How can a protein grip a surface that mixes oily side chains, acidic loops and exposed backbone? Covering the oily groups is generally favorable, but polar groups stripped of water need new partners. That is the problem posed by this site on a VCBS repeat-containing protein from the Bacteroidota/Chlorobiota group.

Target sequence: MRYELKLKTLTITCALSLSILFPSLVQAQSDAWWLNATFEPIGNTINGVSISQIDSNWSNAMVLTIEMMPEGSKEDFNHDEIDYNFSIEHDFNNDGQMDLAQVGVFRNTQKESGIFLLILTEGSNGYEVAFLSQSITEPSFSVIWINDENKLNVNNCFDCGHHSTLEWKGDYYGWVEYEFDPYE

Starting binder, a nanobody: EVQLVESGGGLVQAGGFLRLSCELRGSGPATRWMAWFRQAPGKEREFVAGMPNMANDGEFVKGRFTISRDNAKSTVYLQMSSLKPEDTAIYFCARPGTFRGEQYAHTNQYWGRGTQVTVSS

Residues are numbered sequentially along each chain, not by an antibody scheme, and CDR1 to CDR3 are the nanobody's binding loops. All structures and binding outcomes here are computed predictions, and none has been measured. Each mutant is compared with the parent sequence, meaning the best design so far.

Problem: What happens with aspartate in place of Pro52, in the binder's CDR2?

Solution: The mutant ranks far worse. Pro52 rests against the target's Asn156, whereas the mutant has no reliable modelled pose. Losing the rigid ring may loosen the loop, and a charge may be costly to bury here.

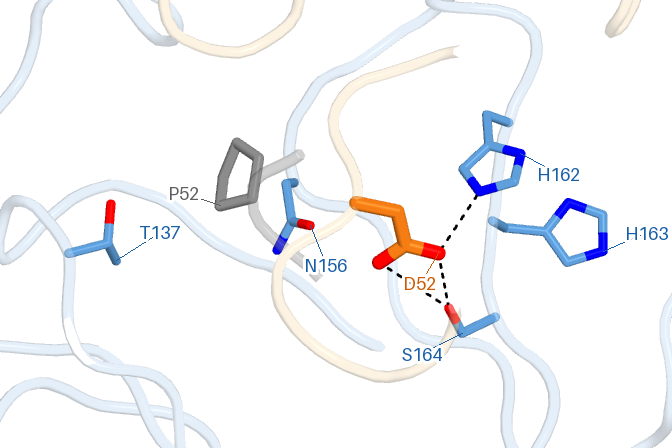
Aspartate in place of Pro52 near the target's Asn156, His162 and Ser164, with the old side chain gray, the new one orange and target residues blue. Throughout, dashed lines are the polar contacts of just the one model drawn; the text follows the consensus of the predictions, so the two can differ.

Problem: How does leucine in place of Tyr104, in CDR3, fare?

Solution: The ranking is essentially unchanged. Tyrosine lies against the target's His79, while leucine only grazes the target's Trp34. The binder shifts, and its Arg100 stops packing against the target's Ser30. The aromatic ring seems dispensable.

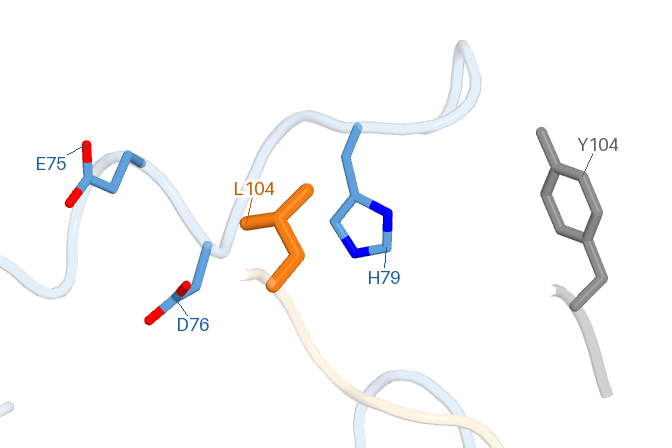
Leucine in place of Tyr104 near the target's Glu75, Asp76 and His79, with the old binder laid onto the new pose.

Problem: What about glycine in place of Thr98 together with leucine in place of Phe99, both in CDR3?

Solution: This mutant comes out far behind in the prediction. In the parent sequence, Thr98 makes a backbone-to-backbone hydrogen bond with the target's Ala32, and Phe99 leans on the target's Gln27. The mutant cannot be placed with confidence. Glycine could make that backbone too flexible, but the two substitutions are not tested separately.

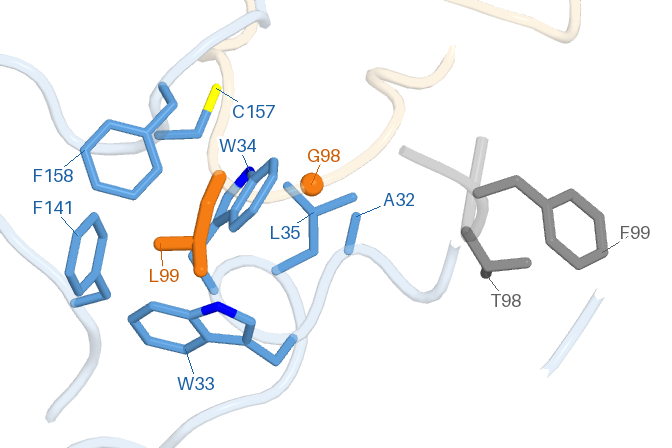
Glycine in place of Thr98 and leucine in place of Phe99, laid onto the parent's pose near the target's Ala32, Trp34 and Leu35.

Problem: What does asparagine in place of Gly97, in CDR3, do?

Solution: It ranks far worse. Gly97 only brushes the target's Leu35, yet no dependable pose emerges with asparagine. There may be no room for a side chain, or the loop may need a bend that glycine allows.

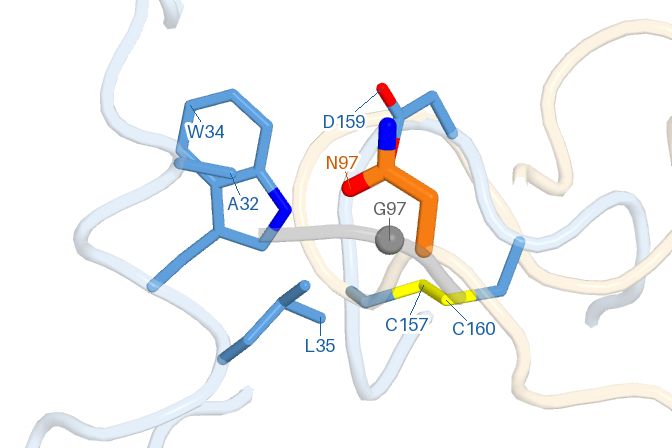
Asparagine in place of Gly97, laid onto the parent's pose near the target's Leu35, Cys157 and Cys160.

Problem: Does threonine in place of Asn56, in CDR2, change anything?

Solution: The two sequences come out about level. Asparagine skims the target's Gln134 and threonine skims its Trp175, so one small polar residue replaces another with little contact at stake.

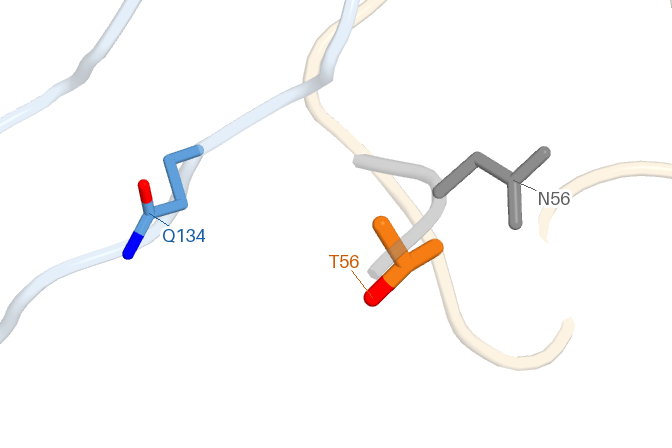
Threonine in place of Asn56 beside the target's Gln134.

Problem: What is the result of aspartate in place of Tyr104, in CDR3?

Solution: The mutant falls far behind in the prediction. Where the parent sequence sets tyrosine against the target's His79, the mutant has no trustworthy pose. Since leucine is tolerated, losing the ring is an unlikely cause. Repulsion from the target's nearby Asp80 and Asp159 is more plausible.

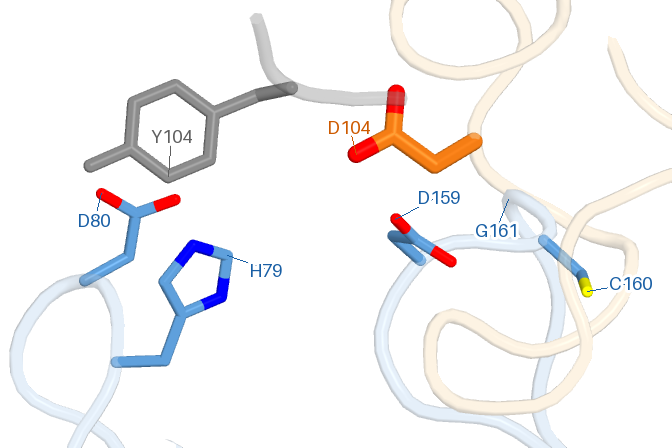
Aspartate in place of Tyr104, laid onto the parent's pose near the target's His79, Asp80 and Asp159.

Problem: How does leucine in place of Asp57, in CDR2, compare?

Solution: It ranks worse. Aspartate has only a glancing contact with the target's Gln134, and with leucine the pose becomes uncertain. So faint a contact does not explain the loss, though aspartate may help shape the loop.

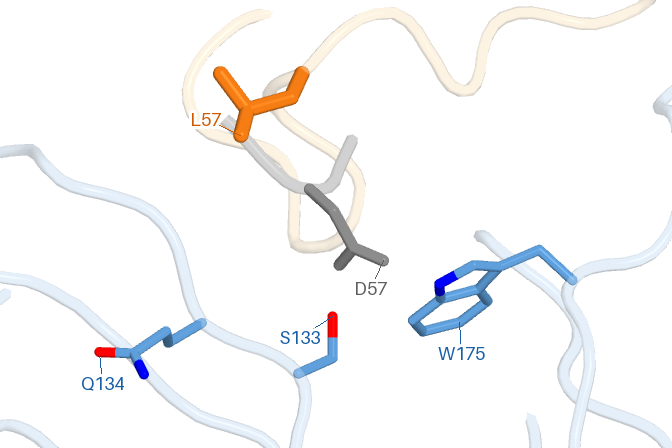
Leucine in place of Asp57 near the target's Ser133, Gln134 and Trp175.

Problem: What follows from methionine in place of Pro96, in CDR3?

Solution: The prediction is about even. Proline sits against the target's Leu35 and Cys160, while methionine reaches its Phe180 in a shifted pose. The binder's Thr98 loses its bond to the target's Ala32. The binder's Arg100 trades packing on the target's Ser30 for His79, Phe158 and a hydrogen bond to the Asp76 backbone. Gains and losses appear to cancel.

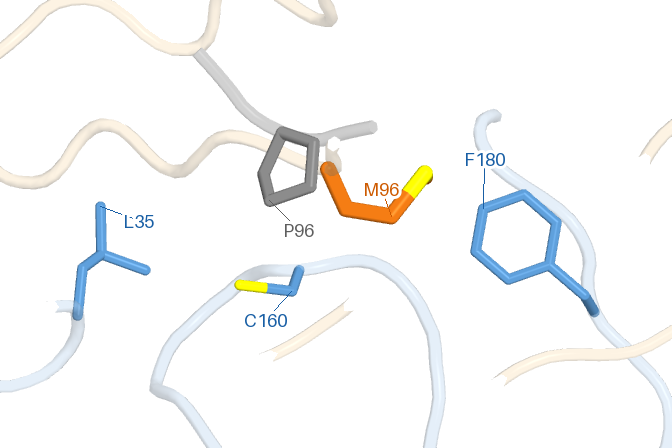
Methionine in place of Pro96 near the target's Leu35, Cys160 and Phe180.

Problem: What about aspartate in place of Gly58, in CDR2?

Solution: The mutant ranks far worse. Gly58 has no lasting contact with the target, but aspartate leaves the complex without a convincing pose. The new charge may be repelled by the target's Glu177, Glu179 and Asp181, or the loop may depend on glycine's flexibility.

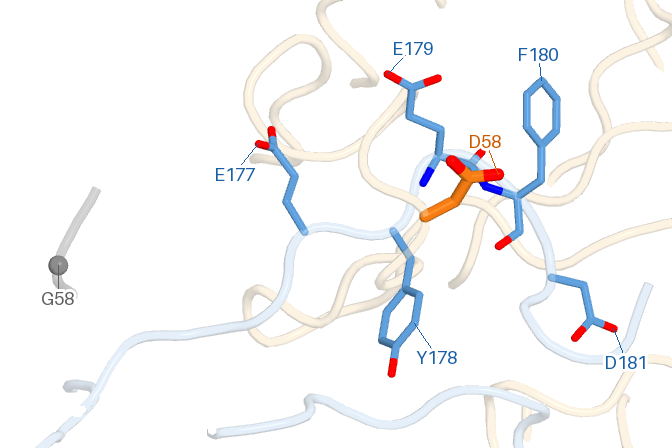
Aspartate in place of Gly58, laid onto the parent's pose near the target's Glu177, Glu179 and Asp181.

Problem: How does valine in place of Gly50, in CDR2, fare alongside leucine in place of Phe99, in CDR3?

Solution: The pair comes out far ahead in the prediction, and this mutant becomes the parent sequence. Gly50 makes no consistent contact, whereas valine packs against the target's His162. Leu99 gives up phenylalanine's contact with the target's Gln27 and lightly touches Ser30, Asp31 and Ala32.

Elsewhere, the binder's Arg32 gains packing on the target's Leu35. In the binder's framework, Phe47 gains the target's Tyr178, and Phe37 takes over from Glu46 against the target's Phe180. Valine plausibly fills a gap and helps seat these rings, though neither substitution can be credited alone.

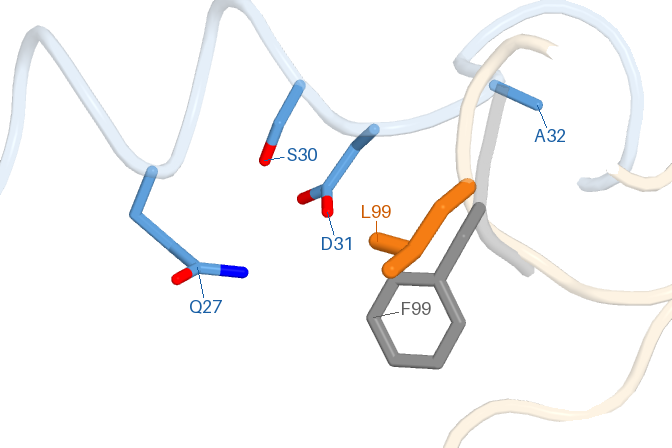
Leucine in place of Phe99 near the target's Gln27, Ser30, Asp31 and Ala32.

Problem: What happens with tryptophan in place of Met54, in CDR2?

Solution: It ranks far worse. Methionine nestles among the target's Ile115, Phe116, Leu117, Val154 and Trp175, with a backbone hydrogen bond to Ser133. Tryptophan keeps that packing and adds Ser142 and Ser164, but its backbone bonds to Trp175 instead. The binder shifts, taking its Arg32 off the target's Leu35 and Asn36, and its Phe47 off the target's Tyr178. The bulky ring probably fits this hydrophobic pocket only by displacing the rest of the interface.

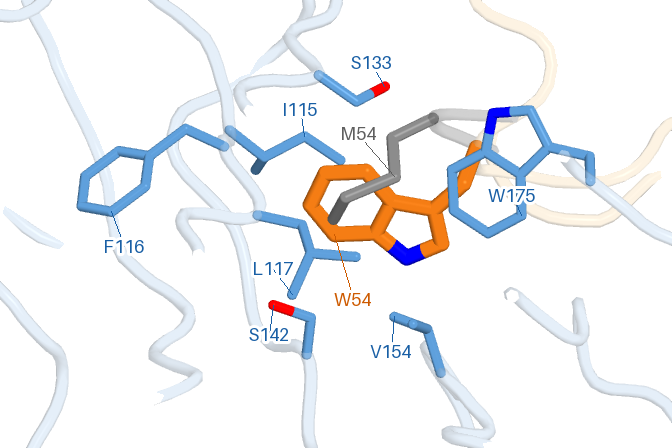
Tryptophan in place of Met54 among the target's Ile115, Phe116, Leu117, Val154 and Trp175.

Problem: What does serine in place of Asn56, in CDR2, do?

Solution: The ranking hardly moves. In this parent sequence Asn56 rests on the target's Trp175, a contact serine does not hold. The binder's Asp57 replaces its Asn53 as a hydrogen-bond partner of the target's Ser135, and its Arg100 loses a bond to the target's Asp31 backbone. As with threonine, a small polar residue seems sufficient.

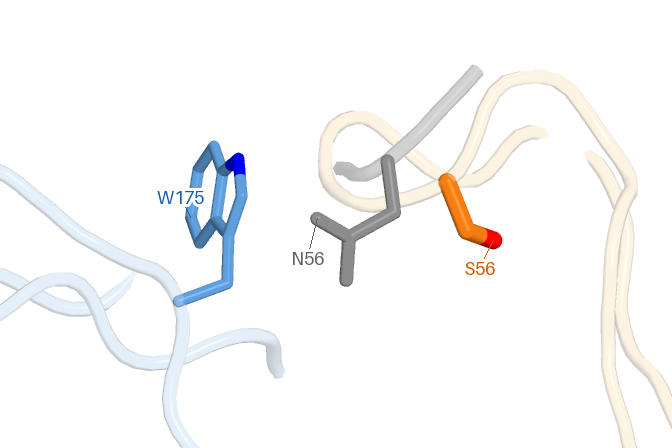
Serine in place of Asn56 beside the target's Trp175.

Problem: How does leucine in place of Arg32, in CDR1, compare?

Solution: The mutant ranks better and is carried forward as the parent sequence, along with Val50 and Leu99. Leucine keeps the backbone-to-backbone hydrogen bond with the target's Leu35 and the packing on Asn36 and Glu138. It gives up arginine's packing on Leu35, hydrogen bond to the Asn36 backbone and salt bridge with Glu138. Contacts alone do not explain the gain. Perhaps those polar bonds fail to repay the cost of immobilizing a long, charged side chain and removing its water.

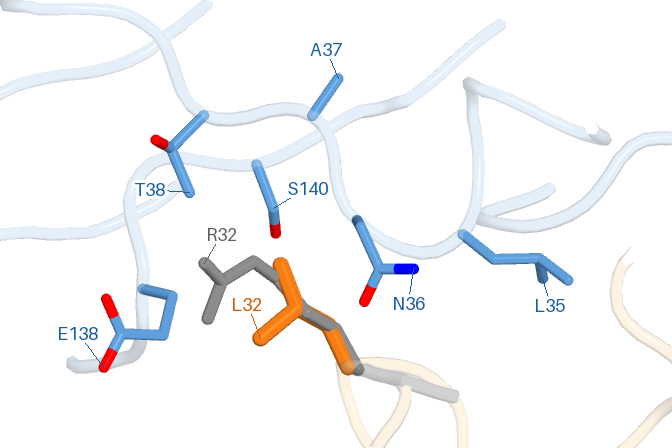
Leucine in place of Arg32 near the target's Leu35, Asn36 and Glu138.

Problem: What is the effect of threonine in place of Glu59, in CDR2?

Solution: This mutant lands far behind in the prediction. Glutamate only grazes the target's Tyr178, and threonine has no regular partner. The binder shifts, bringing its Phe47 against the target's Asp181, while its Thr31 and Leu32 lose their contacts with the target's Leu35 and Asn36. Those losses may account for the drop, but why this substitution causes them is unclear.

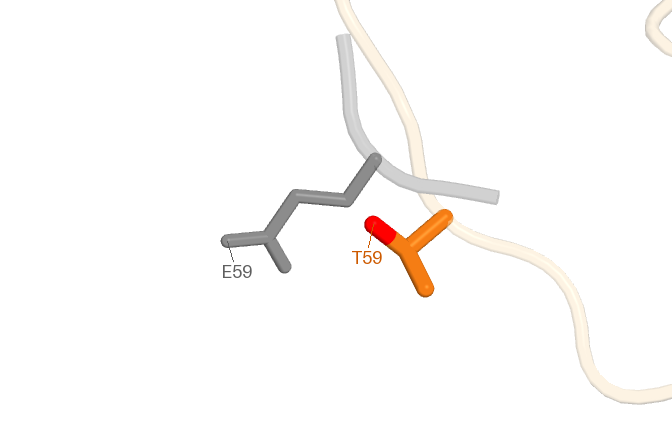
Threonine in place of Glu59, with no target residue close enough to be drawn.

Problem: What about lysine in place of Pro52, in CDR2?

Solution: It ranks far worse. Proline lies against the target's Asn156, while lysine yields no credible pose. With both charges faring badly, the position seems to need proline's compact, uncharged ring.

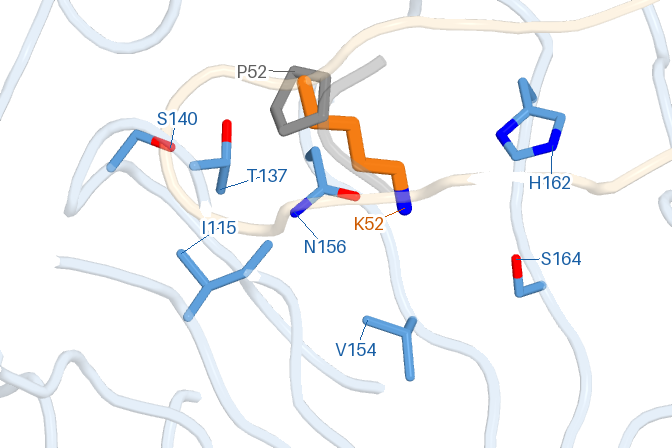
Lysine in place of Pro52, laid onto the parent's pose near the target's Val154, Asn156 and His162.

Problem: What comes of glutamine in place of Pro52 with leucine in place of Met54, both in CDR2?

Solution: The mutant comes out far behind in the prediction. Gln52 packs on the target's His162 rather than Asn156. Leu54 keeps most of methionine's contacts and adds a backbone bond to the target's Ser135, but misses Leu117. In the shifted pose, the binder's Pro29 and Asn53 meet the target's Leu35 and Ile115, respectively, and its Lys62 forms a salt bridge with the target's Glu179. However, the binder's Thr31 and Leu32 lose their hold on the target's Leu35 and Asn36. Removing proline is a likely cause, given the other mutants there, but leucine may contribute.

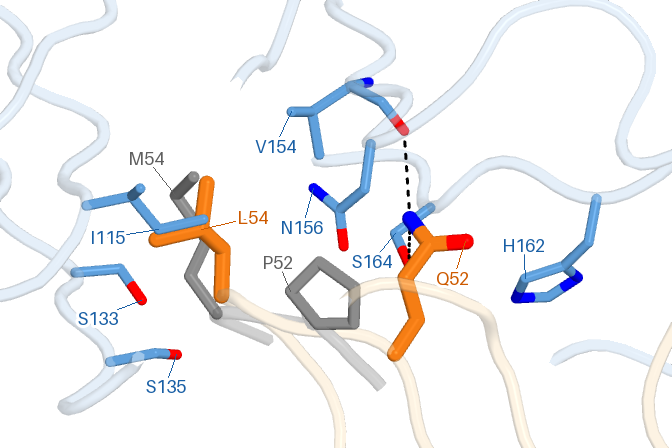
Glutamine in place of Pro52 and leucine in place of Met54 near the target's Ile115, Ser135, Asn156 and His162.

The best design overall has leucine in place of Arg32, valine in place of Gly50 and leucine in place of Phe99. It ranks far better than the start, and its interface is modelled with confidence.

Final sequence: EVQLVESGGGLVQAGGFLRLSCELRGSGPATLWMAWFRQAPGKEREFVAVMPNMANDGEFVKGRFTISRDNAKSTVYLQMSSLKPEDTAIYFCARPGTLRGEQYAHTNQYWGRGTQVTVSS

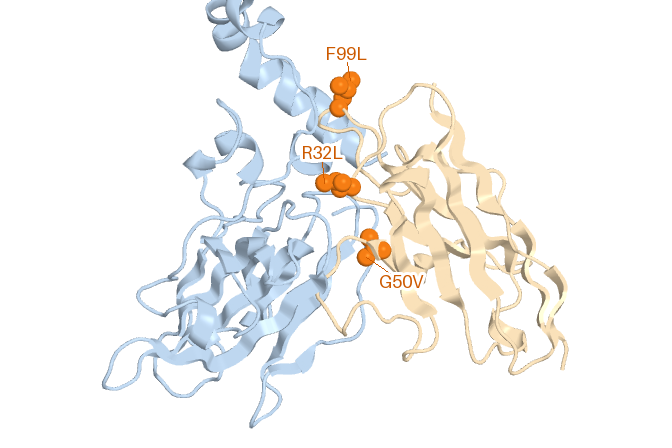
The whole final complex, with the target pale blue, the binder pale orange and side chains that differ from the start as orange spheres.

For this target, the predictions favor hydrophobic contacts that fit without moving the binder. In CDR2, they favor flexible Met54 in the pocket around the target's Ile115, Phe116, Leu117 and Trp175, and rigid Pro52 against its Asn156. The binder's Val50, tested only together with Leu99, covers the target's His162, while framework Phe37 and Phe47 supply rings for the target's patch at Tyr178 and Phe180.

In CDR1, leucine is favored over arginine at position 32, with its backbone bonded to the target's Leu35. In CDR3, Thr98 and Arg100 pair with the target's backbone at Ala32 and Ser30, and Arg100 forms a salt bridge with the target's Asp76. Binder position 56 accepts small polar residues, 96 accepts methionine and 104 accepts leucine.

The predictions argue against charge at binder position 52, tryptophan at 54 and aspartate at 58 or 104. They also favor keeping the binder's Asp57, Gly58, Glu59 and Gly97, although these make little or no contact with the target.